# Designing a nanobody against dynein light chain roadblock

Target, dynein light chain roadblock: MSDVEETLKRIQSQKNVAGVIVMDSSGRAIRSTLDDEATQQHCILLHQLCDKSKSVIRELDGSNDLTFLRLRTRKHEIMIAPDKDFLLAVIQNISAQF

Starting nanobody, numbered sequentially along the chain: EVQLVESGGGLVQPGGSLTLSCAASGFTLRGYSVAWYRQAPGKKRELVAYINKLDDAKYMDSVKGRFTISRDNAKNSVYLQMNSLRAEDTAVYYCAKQKGGSIYWDEDSFKYWGQGTLVTVSS

Co-folded model of the target and the binder:
């Protein structure tokens, strides 16, 4: 069993976590706990956002790298952690009590 | 037409067990998340348990260790096994499915609801 599956299960078990997506470097979902439509929408948009965010950081400081990106909305928070070969996205519902 | 039909409610003594069923029709459960909610008299509906497409389950704190949510995709059904029942578990239990593409757990994000099945735990 891969380390990715164990990590995804640990994160999904955390309080108020609504979903976890692991994407490859091209933005394709490797593993997702979200319904298929939600997975596709998030992968396309979050991958594009992460790529642009990396470019911004490198243009501001070429010796620096983006390591973490957090989006907070009225309903949820999306946390994005880029890695060399993968991108991890975690969605947490703010108003839920799990 | 999407429908959810709950069954299995009834009267049970404290410490007893019940299994609730939610039969889905008009869509295939595979690939989707389903929740159980409950509503006690005079109270707001509360989210009891949630199962995602990968069968990862979440539970409200007061039912952890006593309730188990599961699904059978071949029977297009979701179940709630309730053990060690307490008087506070008395409620109408509903199964519910989110709007397509939704990831939210607020009550308004669930579009499809069953009619409910009553569980009464007498003390």
């Amino acid at each position: 069993m891969s380390d990715v599956e164990e990590t995804l299960k640990r994160i999904q078990s955390q309080k108020n976590v609504a979903g976890v997506i692991v994407m490859d470097s091209s933005g394709r979902a490797i593993r997702s706990t979200l319904d298929d439509e939600a997975t596709q929408q998030h992968c396309i948009l979050l991958h594009q956002l992460c790529d642009k965010s990396k470019s911004v950081i490198r243009e501001l400081d070429g010796s620096n790298d983006l390591t973490f990106l957090r989006l907070r909305t009225r309903k949820h928070e999306i946390m994005i952690a880029p890695d060399k070969d993968f991108l991890l996205a975690v969605i947490q519902n703010i108003s839920a009590q799990f | 037409e999407v429908q959810l039909v709950e069954s299995g409610g009834g009267l049970v003594q404290p410490g007893g067990s019940l299994t609730l069923s939610c039969a889905a029709s008009g869509f295939t459960l595979r690939g989707y998340s389903v929740a159980w909610y409950r509503q006690a008299p005079g109270k707001k509906r509360e989210l009891v348990a949630y199962i995602n497409k990968l069968d990862d389950a979440k539970y409200m704190d007061s039912v952890k260790g006593r309730f188990t949510i599961s699904r059978d995709n071949a029977k297009n059904s979701v179940y709630l096994q309730m053990n060690s029942l307490r008087a506070e578990d008395t409620a109408v239990y509903y199964c519910a499915k989110q709007k397509g593409g939704s990831i939210y757990w607020d009550e308004d994000s669930f579009k499809y609801w069953g009619q409910g099945t009553l569980v009464t735990v007498s003390s």

All structures and binding outcomes here are predictions from a modeled interface, not measurements.

## The CDR1 and CDR2 loops

What happens when the binder's CDR2 takes the mutation asparagine 52 to histidine?

Result: The candidate comes out far behind the starting design in the prediction. Asn52 only grazes the target's Gln12 and Thr33, yet with histidine the nanobody has no reliable placement on the target. The larger ring may not fit, so a lightly contacting position is not necessarily free to change.

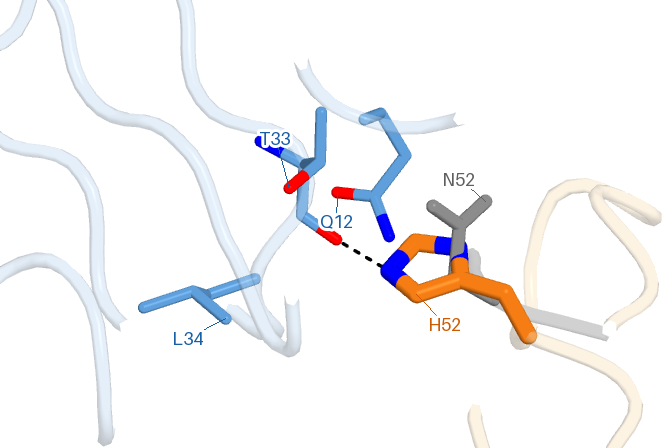
Asparagine 52 to histidine near target Gln12, Thr33 and Leu34, with the old side chain gray, the new one orange and the target's residues blue. Only one of the repeated predictions is pictured each time, with dashes for its possible hydrogen bonds; only those that persist from model to model count as bonds in the text.

How does the binder fare with tyrosine 32 to arginine and serine 33 to isoleucine in CDR1, plus lysine 53 to glycine in CDR2?

Result: It falls far behind in the prediction, with no dependable bound structure. Originally, Tyr32 rests against target Asp35 and Ser33 hydrogen-bonds to it, while Lys53 bonds to the backbone of target Leu34 and forms a salt bridge with Asp36. Removing a hydroxyl and an amine that suit this acidic patch probably hurts, though no single mutation can be blamed.

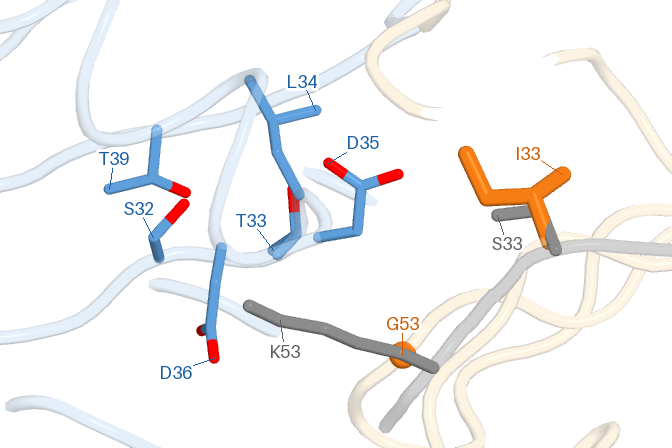
Lysine 53 to glycine and serine 33 to isoleucine, beside target Leu34, Asp35 and Asp36.

## The CDR3 aromatics and the binder's Lys58

What follows from changing tryptophan 105 to tyrosine in CDR3?

Result: The prediction puts this candidate behind the starting design. Trp105 spans the target's Asn16, Val17, Ala18, Asn93, Ala96 and Phe98, whereas tyrosine reaches only Ala18 and Phe98. Binder Lys58 gains a hydrogen bond to the backbone of target Val17, apparently too little to make up for the smaller ring.

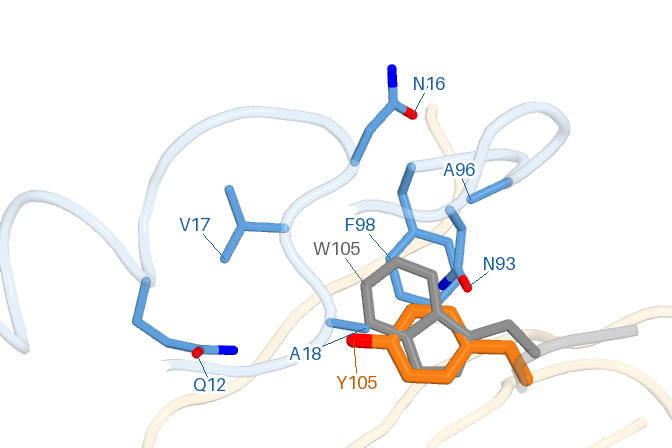
Tryptophan 105 to tyrosine, with target Asn16, Val17, Ala18, Asn93, Ala96 and Phe98.

What if tryptophan 105 to asparagine is combined with leucine 54 to serine and lysine 58 to glutamine in CDR2?

Result: This combination lands far behind in the prediction, and no convincing complex emerges. Besides the tryptophan ring, it gives up Leu54, which lies against target Arg31 and Thr33, and Lys58, which bonds to the target backbone at Gln12 and Gln14. Shorter polar side chains plausibly leave too much surface uncovered, but their separate effects are unknown.

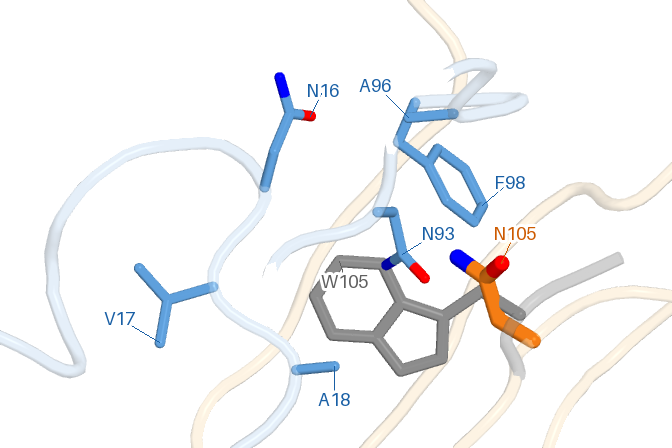
Tryptophan 105 to asparagine, among target Asn16, Ala18, Asn93 and Phe98.

Where does tyrosine 104 to phenylalanine, in CDR3, leave the binder?

Result: It comes out ahead in the prediction and becomes the current lead. Both rings sit against target Lys75 and His76, and binder Ile103 loses its contact with His76, so the contacts do not explain the gain. Perhaps the tyrosine hydroxyl is costly to bury without a partner.

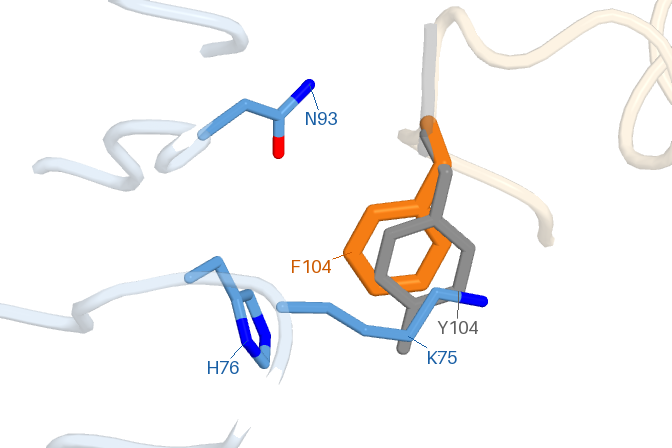
Tyrosine 104 to phenylalanine, beside target Lys75, His76 and Asn93.

With Phe104 carried forward, what does tryptophan 105 to phenylalanine do?

Result: The candidate trails the current lead in the prediction. Tryptophan's broad packing shrinks to a glancing contact with target Asn93, although binder Leu54 now meets target Ser32 and binder Met60 meets target Phe98. Together with the tyrosine result, this suggests that the site needs the breadth of a fused double ring.

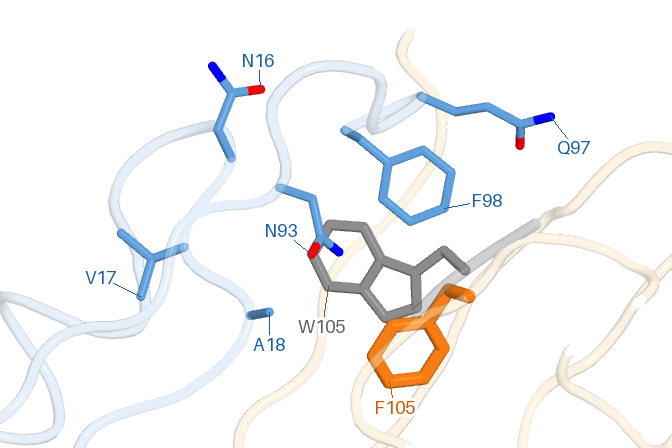
Tryptophan 105 to phenylalanine, with target Asn16, Val17, Ala18, Asn93 and Phe98.

How does lysine 58 to arginine in CDR2 compare?

Result: Arginine comes out behind in the prediction. Like lysine, it bonds to the target backbone at Gln12, Gln14 and Val17 and leans on Phe98. However, binder Trp105 loses contact with target Asn16, Val17 and Asn93. The bulkier charged group may disturb the tryptophan, a cost that position 58's own contacts would hide.

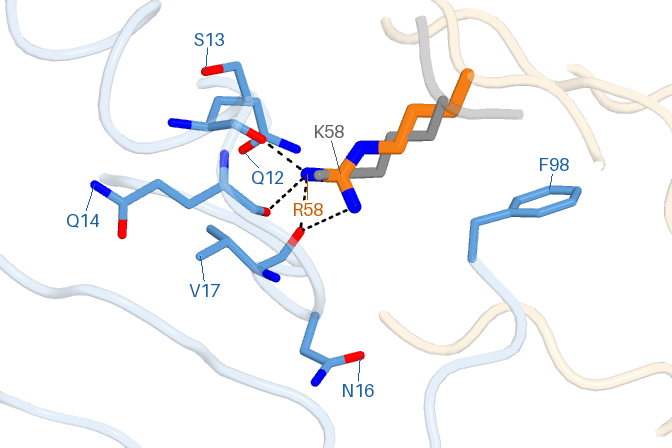
Lysine 58 to arginine, near target Gln12, Gln14, Val17 and Phe98.

## Across CDR2 and CDR3

What comes of lysine 53 to tyrosine and aspartate 56 to glutamate in CDR2, with phenylalanine 104 to tyrosine in CDR3?

Result: In the prediction the candidate drops far behind, and its position on the target becomes uncertain. In the current lead, Lys53 pairs with target Asp36, while Asp56 pairs with target Lys9 and touches Gln12. Tyr104 was compatible with the starting complex, so suspicion falls on the CDR2 mutations, without singling out either.

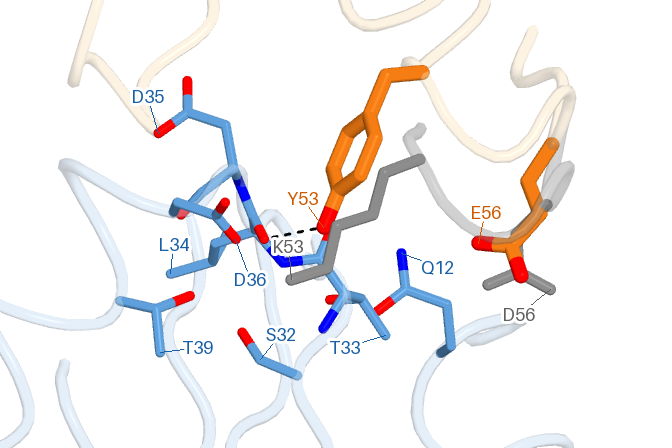
Lysine 53 to tyrosine and aspartate 56 to glutamate, with target Gln12, Leu34 and Asp36.

What is the effect of tyrosine 50 to phenylalanine in CDR2, together with glycine 100 to proline and serine 102 to asparagine in CDR3?

Result: The candidate moves ahead in the prediction, and all three mutations enter the current lead. Phe50 meets target Phe98 as tyrosine did, and positions 100 and 102 make no lasting target contact before or after. Elsewhere, binder Lys53 picks up target Ser32, and binder Phe104 picks up target Asn93. Proline might stiffen the loop, or the less polar ring might suit Phe98, but the credit cannot be divided.

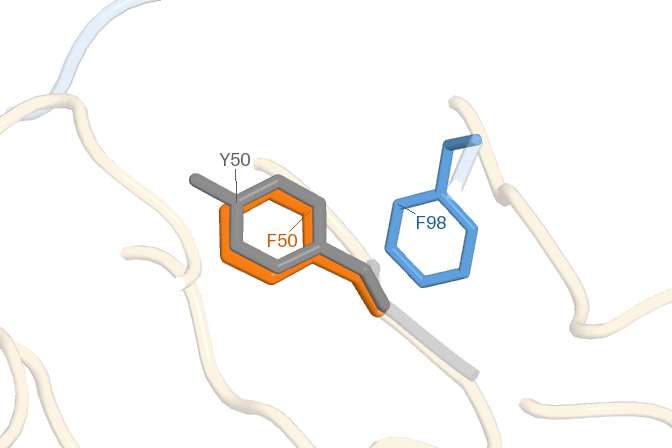
Tyrosine 50 to phenylalanine, next to target Phe98.

How does the binder respond to isoleucine 103 to valine in CDR3?

Result: It comes out about level in the prediction, and the current lead keeps isoleucine. Valine retains the packing against target Leu34 and the backbone hydrogen bond to Asn93, but no longer reaches His42. That last contact seems to contribute little here.

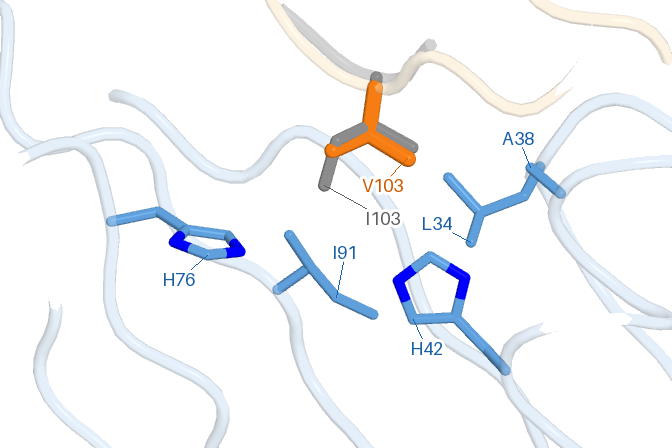
Isoleucine 103 to valine, with target Leu34, His42 and Ile91.

## The polar contacts of CDR1 and CDR2

What does tyrosine 32 to asparagine in CDR1 bring?

Result: The prediction places it ahead, so Asn32 joins the current lead. Tyrosine touches target Asp35 and Glu37 and hydrogen-bonds to the latter, while asparagine keeps only the Asp35 contact. Binder Trp105 also loses target Val17, but binder Lys97 gains a salt bridge with target Asp35. The smaller side chain may give that charge pair room to form.

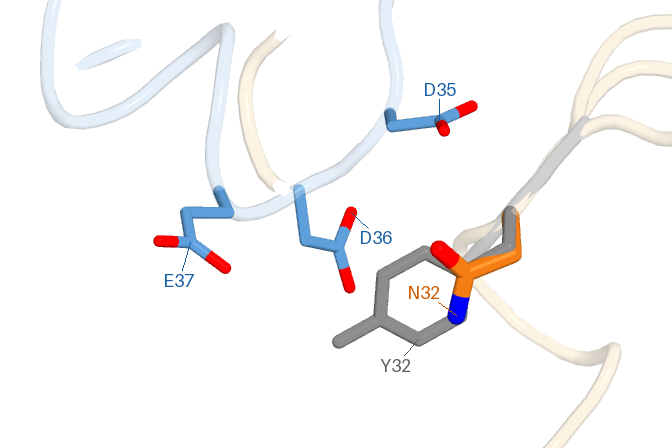
Tyrosine 32 to asparagine, beside target Asp35, Asp36 and Glu37.

What about lysine 58 to isoleucine in CDR2?

Result: This candidate falls behind in the prediction. Isoleucine still touches target Phe98, but its side chain cannot donate hydrogen bonds to the backbone of Gln12 and Gln14. Binder Phe50 also loses its contact with Phe98. Given the arginine result, the position seems to favor a donor that is also slender.

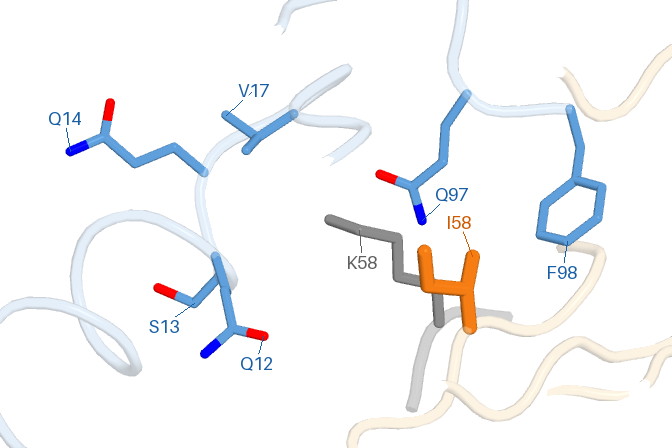
Lysine 58 to isoleucine, near target Gln12, Gln14 and Phe98.

## CDR3 packing and the CDR1 backbone

How does phenylalanine 104 to aspartate in CDR3 perform?

Result: Aspartate comes out behind in the prediction. It forms a salt bridge with target Lys75 and a hydrogen bond with His76, replacing the ring's packing against those residues and Asn93. Binder Trp105 loses target Ala18, while binder Lys58 and Ile103 regain target Val17 and His76, respectively. The new polar bonds probably fail to repay the lost packing and the cost of stripping water from a charge.

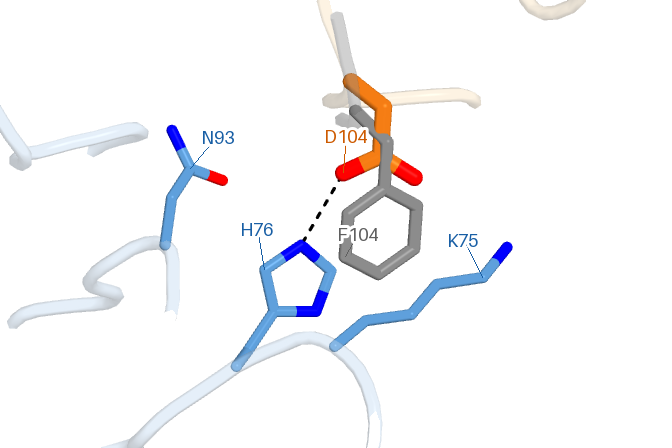
Phenylalanine 104 to aspartate, with target Lys75, His76 and Asn93.

What happens with one mutation in each CDR: asparagine 32 to phenylalanine, phenylalanine 50 to tyrosine and isoleucine 103 to valine?

Result: The prediction leaves this candidate far behind the current lead. Positions 32 and 50 still touch target Asp35 and Phe98, respectively, and valine again gives up His42. Binder Gly31 loses its backbone bond to target Asp36, and binder Lys97 its salt bridge with Asp35, though binder Trp105 and Asp106 gain contacts. Valine alone made little difference earlier, so a ring crowding position 32 is a plausible but unproven cause.

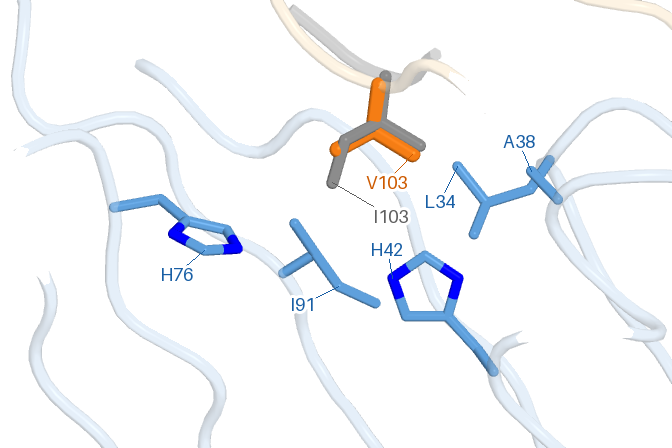
Isoleucine 103 to valine, among target Leu34, Ala38, His42, His76 and Ile91.

Where does a candidate stand with aspartate 56 to arginine in CDR2, plus isoleucine 103 to leucine and phenylalanine 104 to leucine in CDR3?

Result: It comes out far behind in the prediction. Arg56 leaves target Gln12 and only brushes Lys9, a like charge. Leu103 adds target Ile91 but loses the backbone hydrogen bond to Asn93, and Leu104 also loses Asn93. Any of these changes could outweigh the gains elsewhere, which include a salt bridge from binder Asp106 to target Lys75.

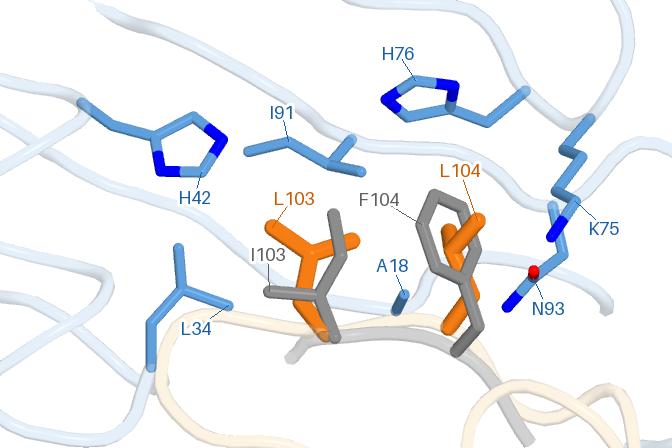
Isoleucine 103 to leucine and phenylalanine 104 to leucine, with target Leu34, His42, Lys75, His76, Ile91 and Asn93.

What does glycine 31 to leucine do in CDR1?

Result: Leucine puts the binder far behind in the prediction. The backbone-to-backbone hydrogen bond with target Asp36 survives, and the new side chain adds packing there, so the contacts do not account for the drop. The loop may need glycine's backbone freedom.

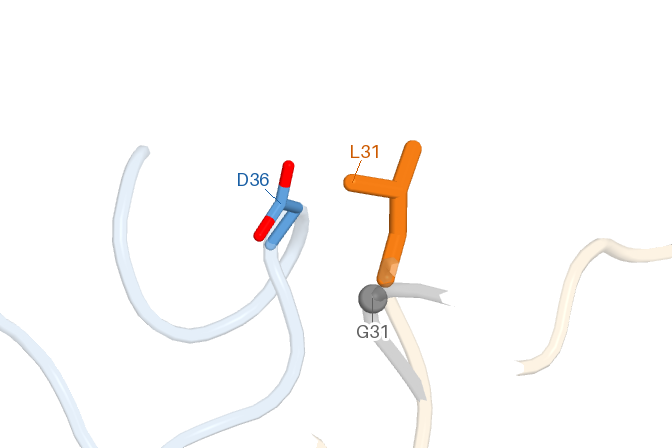
Glycine 31 to leucine, next to target Asp36.

## The whole interface

The best design carries tyrosine 32 to asparagine, tyrosine 50 to phenylalanine, glycine 100 to proline, serine 102 to asparagine and tyrosine 104 to phenylalanine. It comes out far ahead of the starting nanobody in the prediction, with a confidently modeled interface.

Its sequence: EVQLVESGGGLVQPGGSLTLSCAASGFTLRGNSVAWYRQAPGKKRELVAFINKLDDAKYMDSVKGRFTISRDNAKNSVYLQMNSLRAEDTAVYYCAKQKPGNIFWDEDSFKYWGQGTLVTVSS

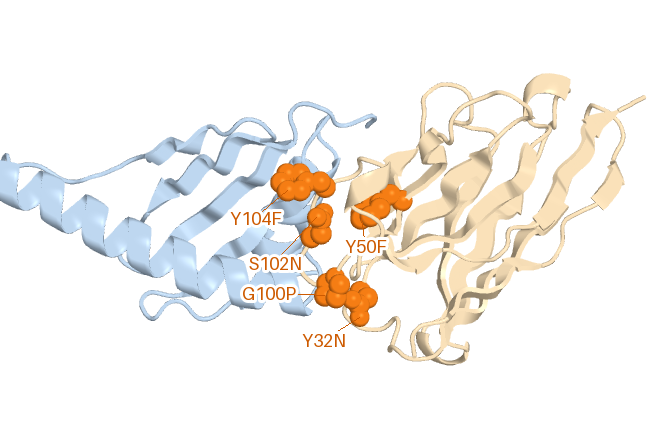
The final complex, with the target pale blue, the binder pale orange and the side chains that differ from the start as orange spheres.

At the target's acidic Asp35 and Asp36, the predictions favor small residues and positive charges on the binder: Gly31, Asn32 and Ser33, with salt bridges from Lys53 and Lys97. Along the target backbone at Gln12 and Gln14, they favor lysine at binder position 58 over arginine or isoleucine.

For packing, they favor the broad ring of binder Trp105 against target Asn16, Ala18 and Phe98, and binder Phe104 against target Lys75 and His76. Binder position 103 accepts isoleucine or valine, both of which keep the backbone bond to target Asn93. The binder's Phe50, Pro100 and Asn102 are supported only as a group.

The predictions argue against histidine at binder position 52, leucine at 31, smaller rings at 105 and aspartate at 104, even where such a mutation adds a contact.